The target was a cold shock domain-containing protein from Gammaproteobacteria.

Target sequence: MSERHLGTVKWFNERKGYGFIAQENGDDVFVHYREIRGEGFKTLTEGQRVEFSLTTRDKGPAAEDVAPAD

Starting nanobody: DVQLVESGGGLVNPGGSLRLSCAASGRITSTTLIGWFRQAPGKEREFVVAILWDGETLDAVSLEGRFTISRDNAKNTVYLQINSLRPEDTAVYYCASWDIRSDGRNSDDDEDYYWGQGTLVTVSS

Predicted structure:
């Protein structure tokens, strides 16, 4: 069971397939397009609210299983 | 403060292979990406693939699985293996370095990136 976090997409670069999610408390969280839940072209929009599981990598905090939040 | 020197470009027949090399020096950290872009005549420069120093690869959504990036830490060198070359792969290939946390939505040619001079790959038609 993974703890879910809430955040707001800070930016997402569709051509490179990655971006960052801003948290209310904590560092920005890296997200790769492969972690975005769903089918088809996976992308995120600046300002989009998302929920995700948090992990820590050498590059800092990273999101897993990213889904839309209300 | 990253310096990049590319090599390995040239003229190849369709179906051939090339390995491009990017020798990197300077300040490289756990958030440094080193990767490849390409620019075909008359087109915008496009991202191809990048690698972190921990070995994680980031590839372009549209080019996923067509190009292989690898790293030799002893030589501080990053490689791009291009197989089954097609005429549409003709482009100038650039090695680039940037910090993943300093990147942005459309930033791929700003002053925070370090660029090599480019190496031309020509696939005969």
């Amino acid at each position: 069971m993974s703890e879910r976090h809430l955040g707001t997409v800070k930016w997402f670069n569709e051509r490179k397939g990655y971006g960052f999610i801003a948290q209310e408390n904590g560092d920005d969280v890296f997200v790769h397009y492969r972690e975005i839940r769903g089918e088809g072209f996976k992308t995120l929009t600046e300002g989009q609210r998302v929920e995700f599981s948090l992990t820590t990598r050498d590059k800092g905090p990273a999101a897993e299983d990213v889904a839309p939040a209300d | 403060d990253v310096q990049l020197v590319e090599s390995g470009g040239g003229l190849v027949n369709p179906g051939g292979s090339l390995r491009l090399s990017c020798a990197a020096s300077g300040r490289i950290t756990s958030t440094t990406l080193i990767g490849w872009f390409r620019q075909a005549p008359g087109k915008e420069r496009e991202f191809v693939v990048a690698i972190l120093w921990d070995g994680e690869t980031l590839d372009a959504v549209s080019l996923e699985g067509r190009f292989t990036i690898s790293r030799d830490n002893a030589k501080n060198t990053v490689y791009l293996q291009i197989n089954s070359l097609r005429p549409e792969d003709t482009a100038v290939y650039y090695c680039a370095s940037w910090d993943i946390r300093s990147d942005g939505r459309n930033s791929d040619d700003d002053e925070d990136y370090y660029w090599g001079q480019g190496t031309l790959v020509t696939v005969s038609s």

All structures and effects described here came from computation, and none was measured in an experiment.

## Mutant 1

D54→Y + E56→W + I100→M underperformed the starting design in silico. In CDR2, Y54 removed a negative charge near target D58, but W56 traded salt bridges to target R57 and K59 for packing. In CDR3, M100 met the same aromatic residues as isoleucine. Losing the charge pairs may have outweighed any gain, and the start remained the current lead.

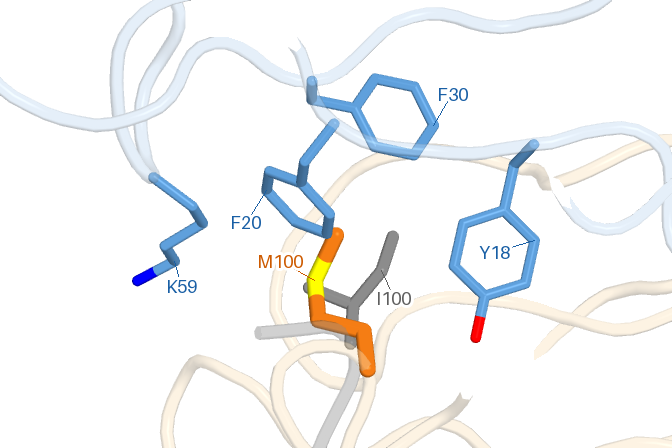
I100→M beside target Y18, F20, F30 and K59, with the old side chain gray, the new one orange and target residues blue. Dashes in these pictures mark polar contacts in a single prediction; the discussion ignores those that don't recur across predictions.

## Mutant 2

S30→R + R105→P was predicted to be advantageous and became the current lead. In CDR1, R30 replaced a hydrogen bond to the backbone of target D58 with a salt bridge to its side chain. In CDR3, P105 gave up a salt bridge to target E46, but laid its ring against target W11 and kept the backbone hydrogen bond to N13. Either change could have supplied the gain.

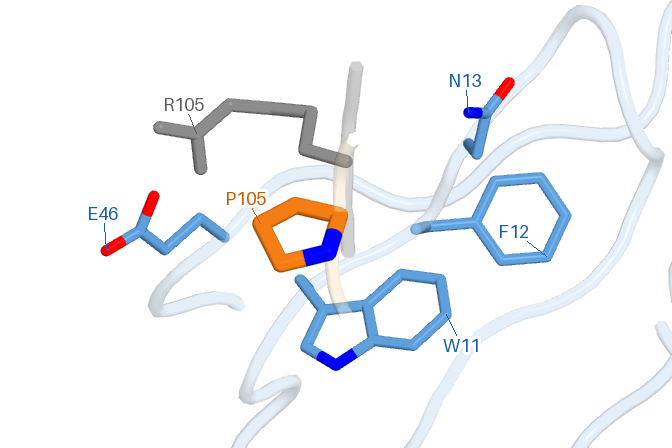
R105→P with target W11, F12, N13 and E46.

## Mutant 3

With W53→R in CDR2, predicted affinity was higher, and the change was kept. The tryptophan had no stable contact, and the arginine only grazed target D58. So light a touch explained little, although a positive charge near that carboxylate plausibly helped.

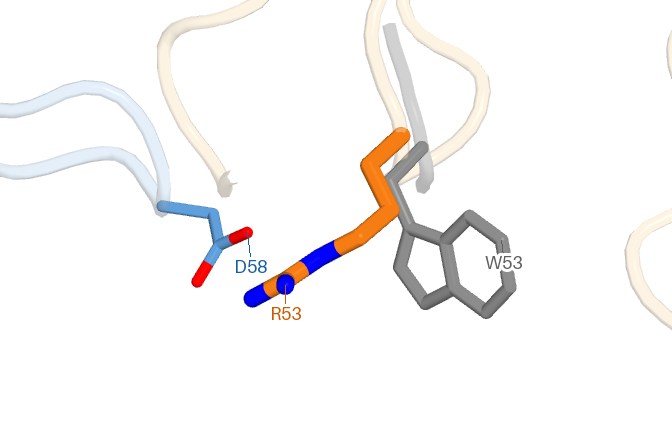
W53→R with target D58.

## Mutant 4

L33→P in CDR1 was predicted to be severely damaging and was dropped. Leucine had rested against target Y18, whereas the mutant could not be placed reliably on the target. Proline restricts the backbone and lacks an amide hydrogen, so it may have distorted the end of the loop.

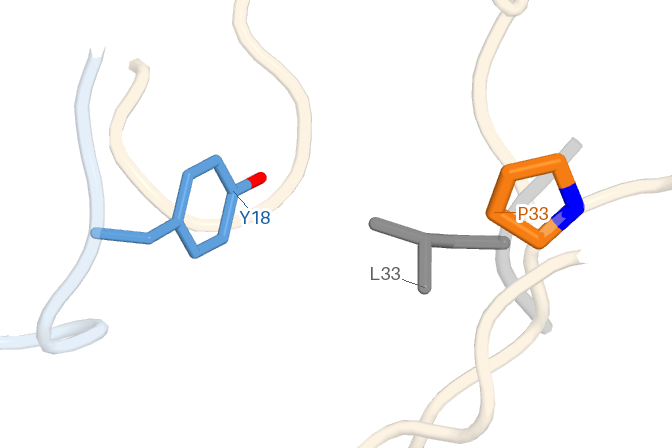
L33→P overlaid on the current lead's pose, with target Y18.

## Mutant 5

I100→L + D103→P, both in CDR3, lowered predicted affinity and was not kept. L100 packed against target Y18, F20 and F30. P103 still touched target W11, but lost the aspartate's salt bridge to target K16 and hydrogen bond to Y18. Those polar losses seemed the likelier cause.

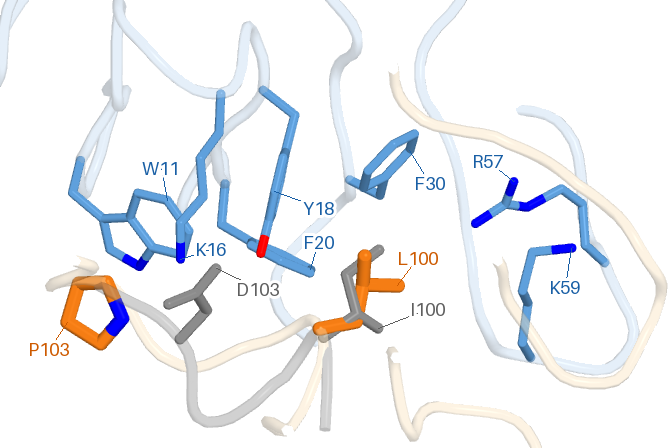
I100→L + D103→P with target W11, K16, Y18, F20 and F30.

## Mutant 6

N106→Y in CDR3 was predicted to be tolerated, with no clear gain, so the current lead stood. Asparagine had only brushed target N13, and tyrosine found no lasting partner. This side chain appeared to contribute little to the interface.

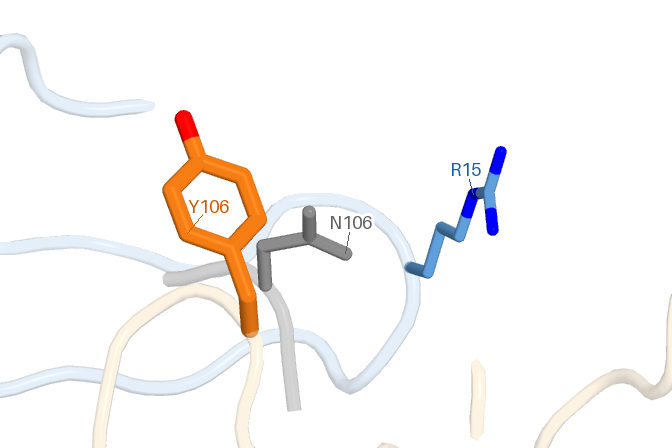
N106→Y with target R15.

## Mutant 7

In silico, D103→W + G104→W underperformed by a wide margin and was discarded. In the current lead, this stretch of CDR3 engaged target W11, N13, K16 and Y18. The mutant had no trustworthy binding geometry, perhaps because adjacent indole rings could not fit where small residues had approached the target closely.

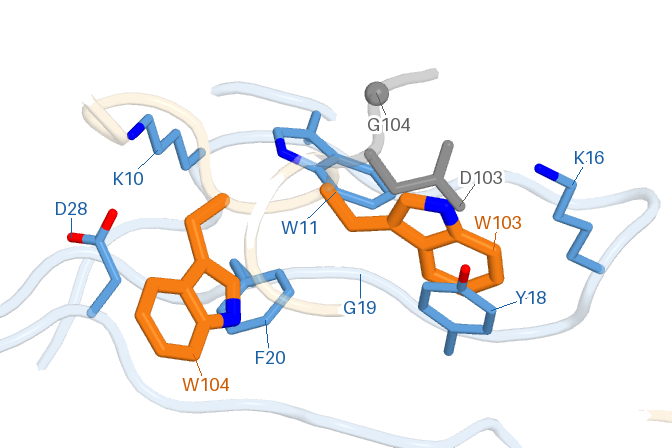
D103→W + G104→W superimposed on the current lead's pose, with target W11, K16, Y18 and F20.

## Mutant 8

G104→Y alone gave much lower predicted affinity and was rejected. Tyrosine made no persistent contact, and binder positions 104 and 105 both lost their backbone hydrogen bonds to target N13. Glycine's small size or backbone freedom probably let CDR3 take the shape those bonds required.

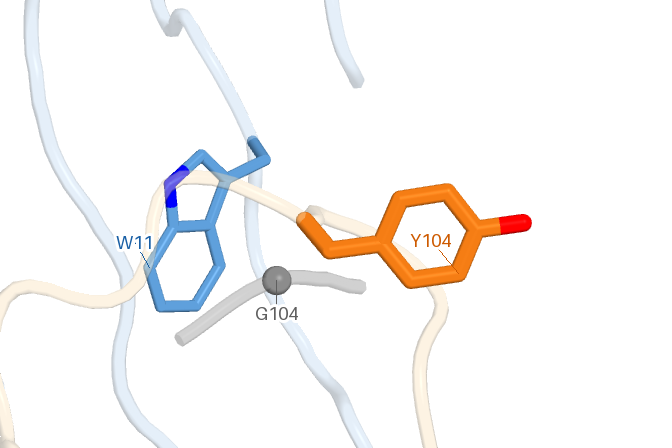
G104→Y with target W11.

## Mutant 9

T31→Y + L33→A + L52→T, spanning CDR1 and CDR2, outperformed the current lead in silico and replaced it. Y31 kept the packing against target K59, T52 eased away from that lysine, and A33 let go of target Y18. Nearby, binder D54 gained a salt bridge to target K59 and shed its unfavorable closeness to D58's charge, while binder E56 and T57 picked up contacts with target H32.

Smaller side chains may have let CDR2 settle differently, though no single change could be credited. Since alanine was accommodated at 33, the earlier proline result probably reflected more than lost packing.

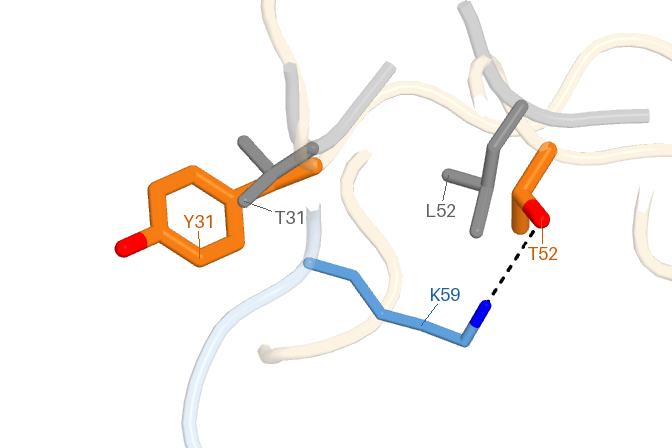
T31→Y + L52→T with target K59.

## Mutant 10

Predicted affinity fell steeply with R30→L in CDR1, so arginine stayed. It had packed against target D58, whereas leucine only skimmed D58 and K59. Binder R53 also lost the salt bridge it had by then formed with D58. A hydrophobic residue here apparently unsettled the contacts around that acidic side chain.

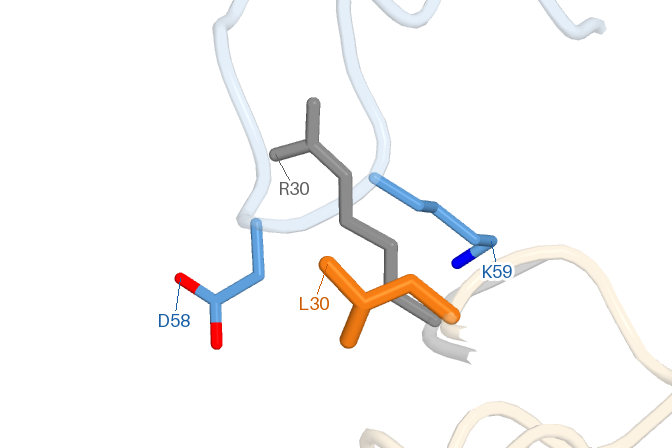
R30→L with target D58 and K59.

## Mutant 11

L58→H + G104→S was predicted to be highly damaging and was set aside. L58 in CDR2 had lain against target Y18, and G104 had hydrogen-bonded to target N13. No dependable complex emerged to explain the result. Even serine may have disturbed the glycine site, but the more polar histidine could also have been responsible.

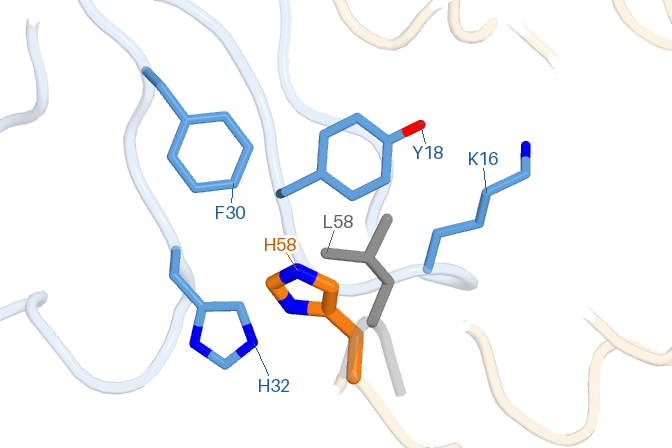
L58→H with target K16, Y18, F30 and H32.

## Mutant 12

L58→F + D103→N greatly underperformed in silico and went no further. F58 extended its packing from target Y18 to F30 and H32, although binder E56 and T57 lost their hold on H32. N103 reduced the salt bridge with target K16 to a hydrogen bond and lost Y18. Since asparagine is nearly aspartate's size, this suggested that charge mattered, without clearing the phenylalanine.

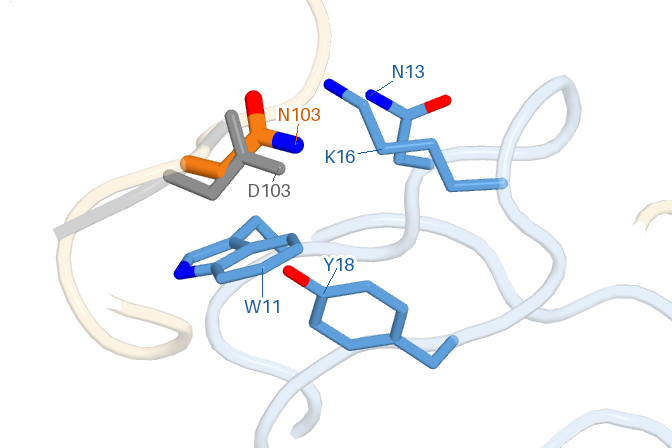
D103→N with target W11, N13, K16 and Y18.

## Mutant 13

I100→L alone left predicted affinity about the same, and isoleucine was retained. Leucine preserved packing against target Y18, F20 and K59 while losing F30. This largely aromatic patch seemed to accept either aliphatic shape, which pointed further toward D103→P as the liability in mutant 5.

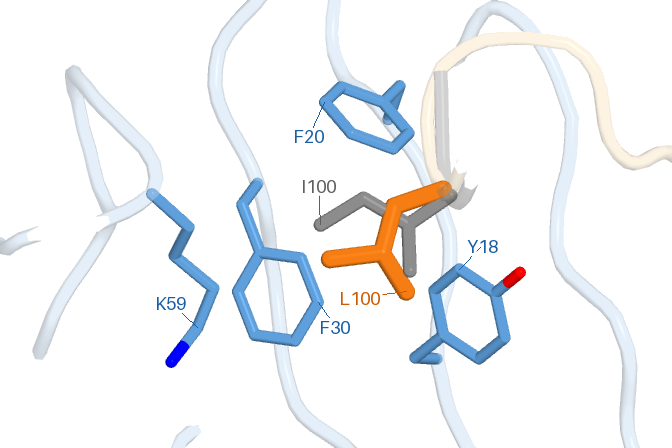
I100→L with target Y18, F20, F30 and K59.

## Mutant 14

For D54→R + D103→G, predicted affinity was far lower, and neither change was kept. R54 gained a backbone hydrogen bond to target D58 but forfeited the salt bridge to K59. G103 bonded to target W11 through its backbone, leaving K16 and Y18 without the carboxylate. Each change took an acidic partner from a target lysine, so both may have contributed.

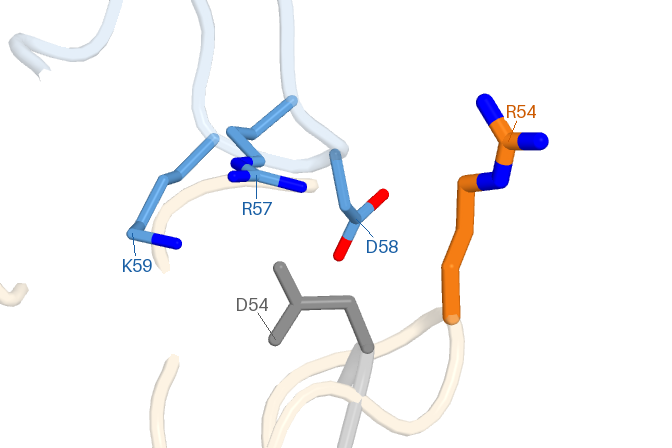
D54→R with target R57, D58 and K59.

## Mutant 15

The CDR3 combination I100→V + P105→W + S107→Y was predicted to be very damaging and was abandoned. The replaced residues had covered the target's aromatic patch, including W11, and made backbone hydrogen bonds to its N13 and K16. The mutant's placement was too uncertain to interpret, though added bulk at 105 and 107 was a plausible cause.

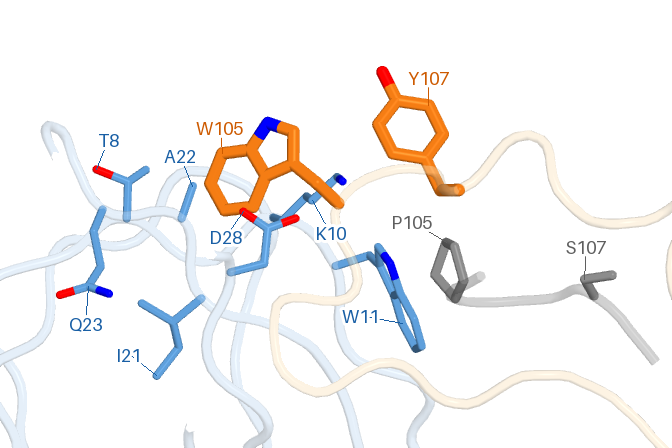
P105→W + S107→Y overlaid on the current lead's pose, with target K10, W11, I21 and D28.

## Mutant 16

T52→Q + D108→W underperformed in silico, leaving the current lead in place. In CDR2, Q52 turned a faint contact with target K59 into packing and a hydrogen bond. In CDR3, W108 lost the aspartate's light touch on target K16, and binder R101 came off target F20. The new bond apparently did not offset losses elsewhere.

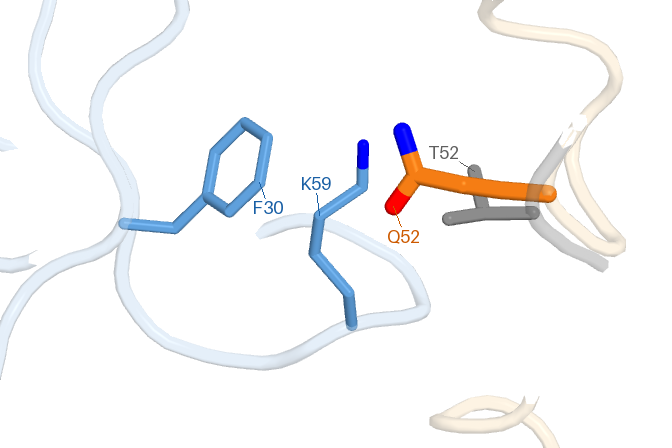
T52→Q with target F30 and K59.

## The final design

Mutant 9 was the best overall, with predicted affinity far higher than the start's and a confidently modelled interface. It carried S30→R + T31→Y + L33→A + L52→T + W53→R + R105→P.

Final sequence: DVQLVESGGGLVNPGGSLRLSCAASGRITRYTAIGWFRQAPGKEREFVVAITRDGETLDAVSLEGRFTISRDNAKNTVYLQINSLRPEDTAVYYCASWDIRSDGPNSDDDEDYYWGQGTLVTVSS

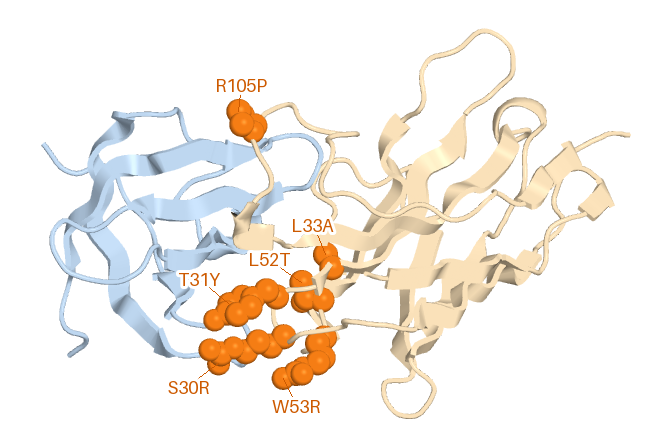
The final complex, with the target pale blue, the binder pale orange and side chains that differ from the start as orange spheres.

## What the target wanted

In CDR3, the predictions favored isoleucine or leucine at 100 against the target's aromatic patch, and glycine at 104 for backbone bonding to target N13. Aspartate at 103, paired with target K16 and Y18, also seemed important, and proline at 105 sat well against target W11, although neither position was changed alone.

Around target R57, D58 and K59, the predictions favored complementary charges: arginines at binder positions 30 and 53, and acidic residues at 54 and 56. Tyrosine at 31 with small residues at 33 and 52 was favored as a group.

The predictions argued against proline at 33, leucine at 30, replacing G104, and combinations that removed D103's carboxylate. Mutants that gained aromatic packing while giving up established salt bridges also fared worse.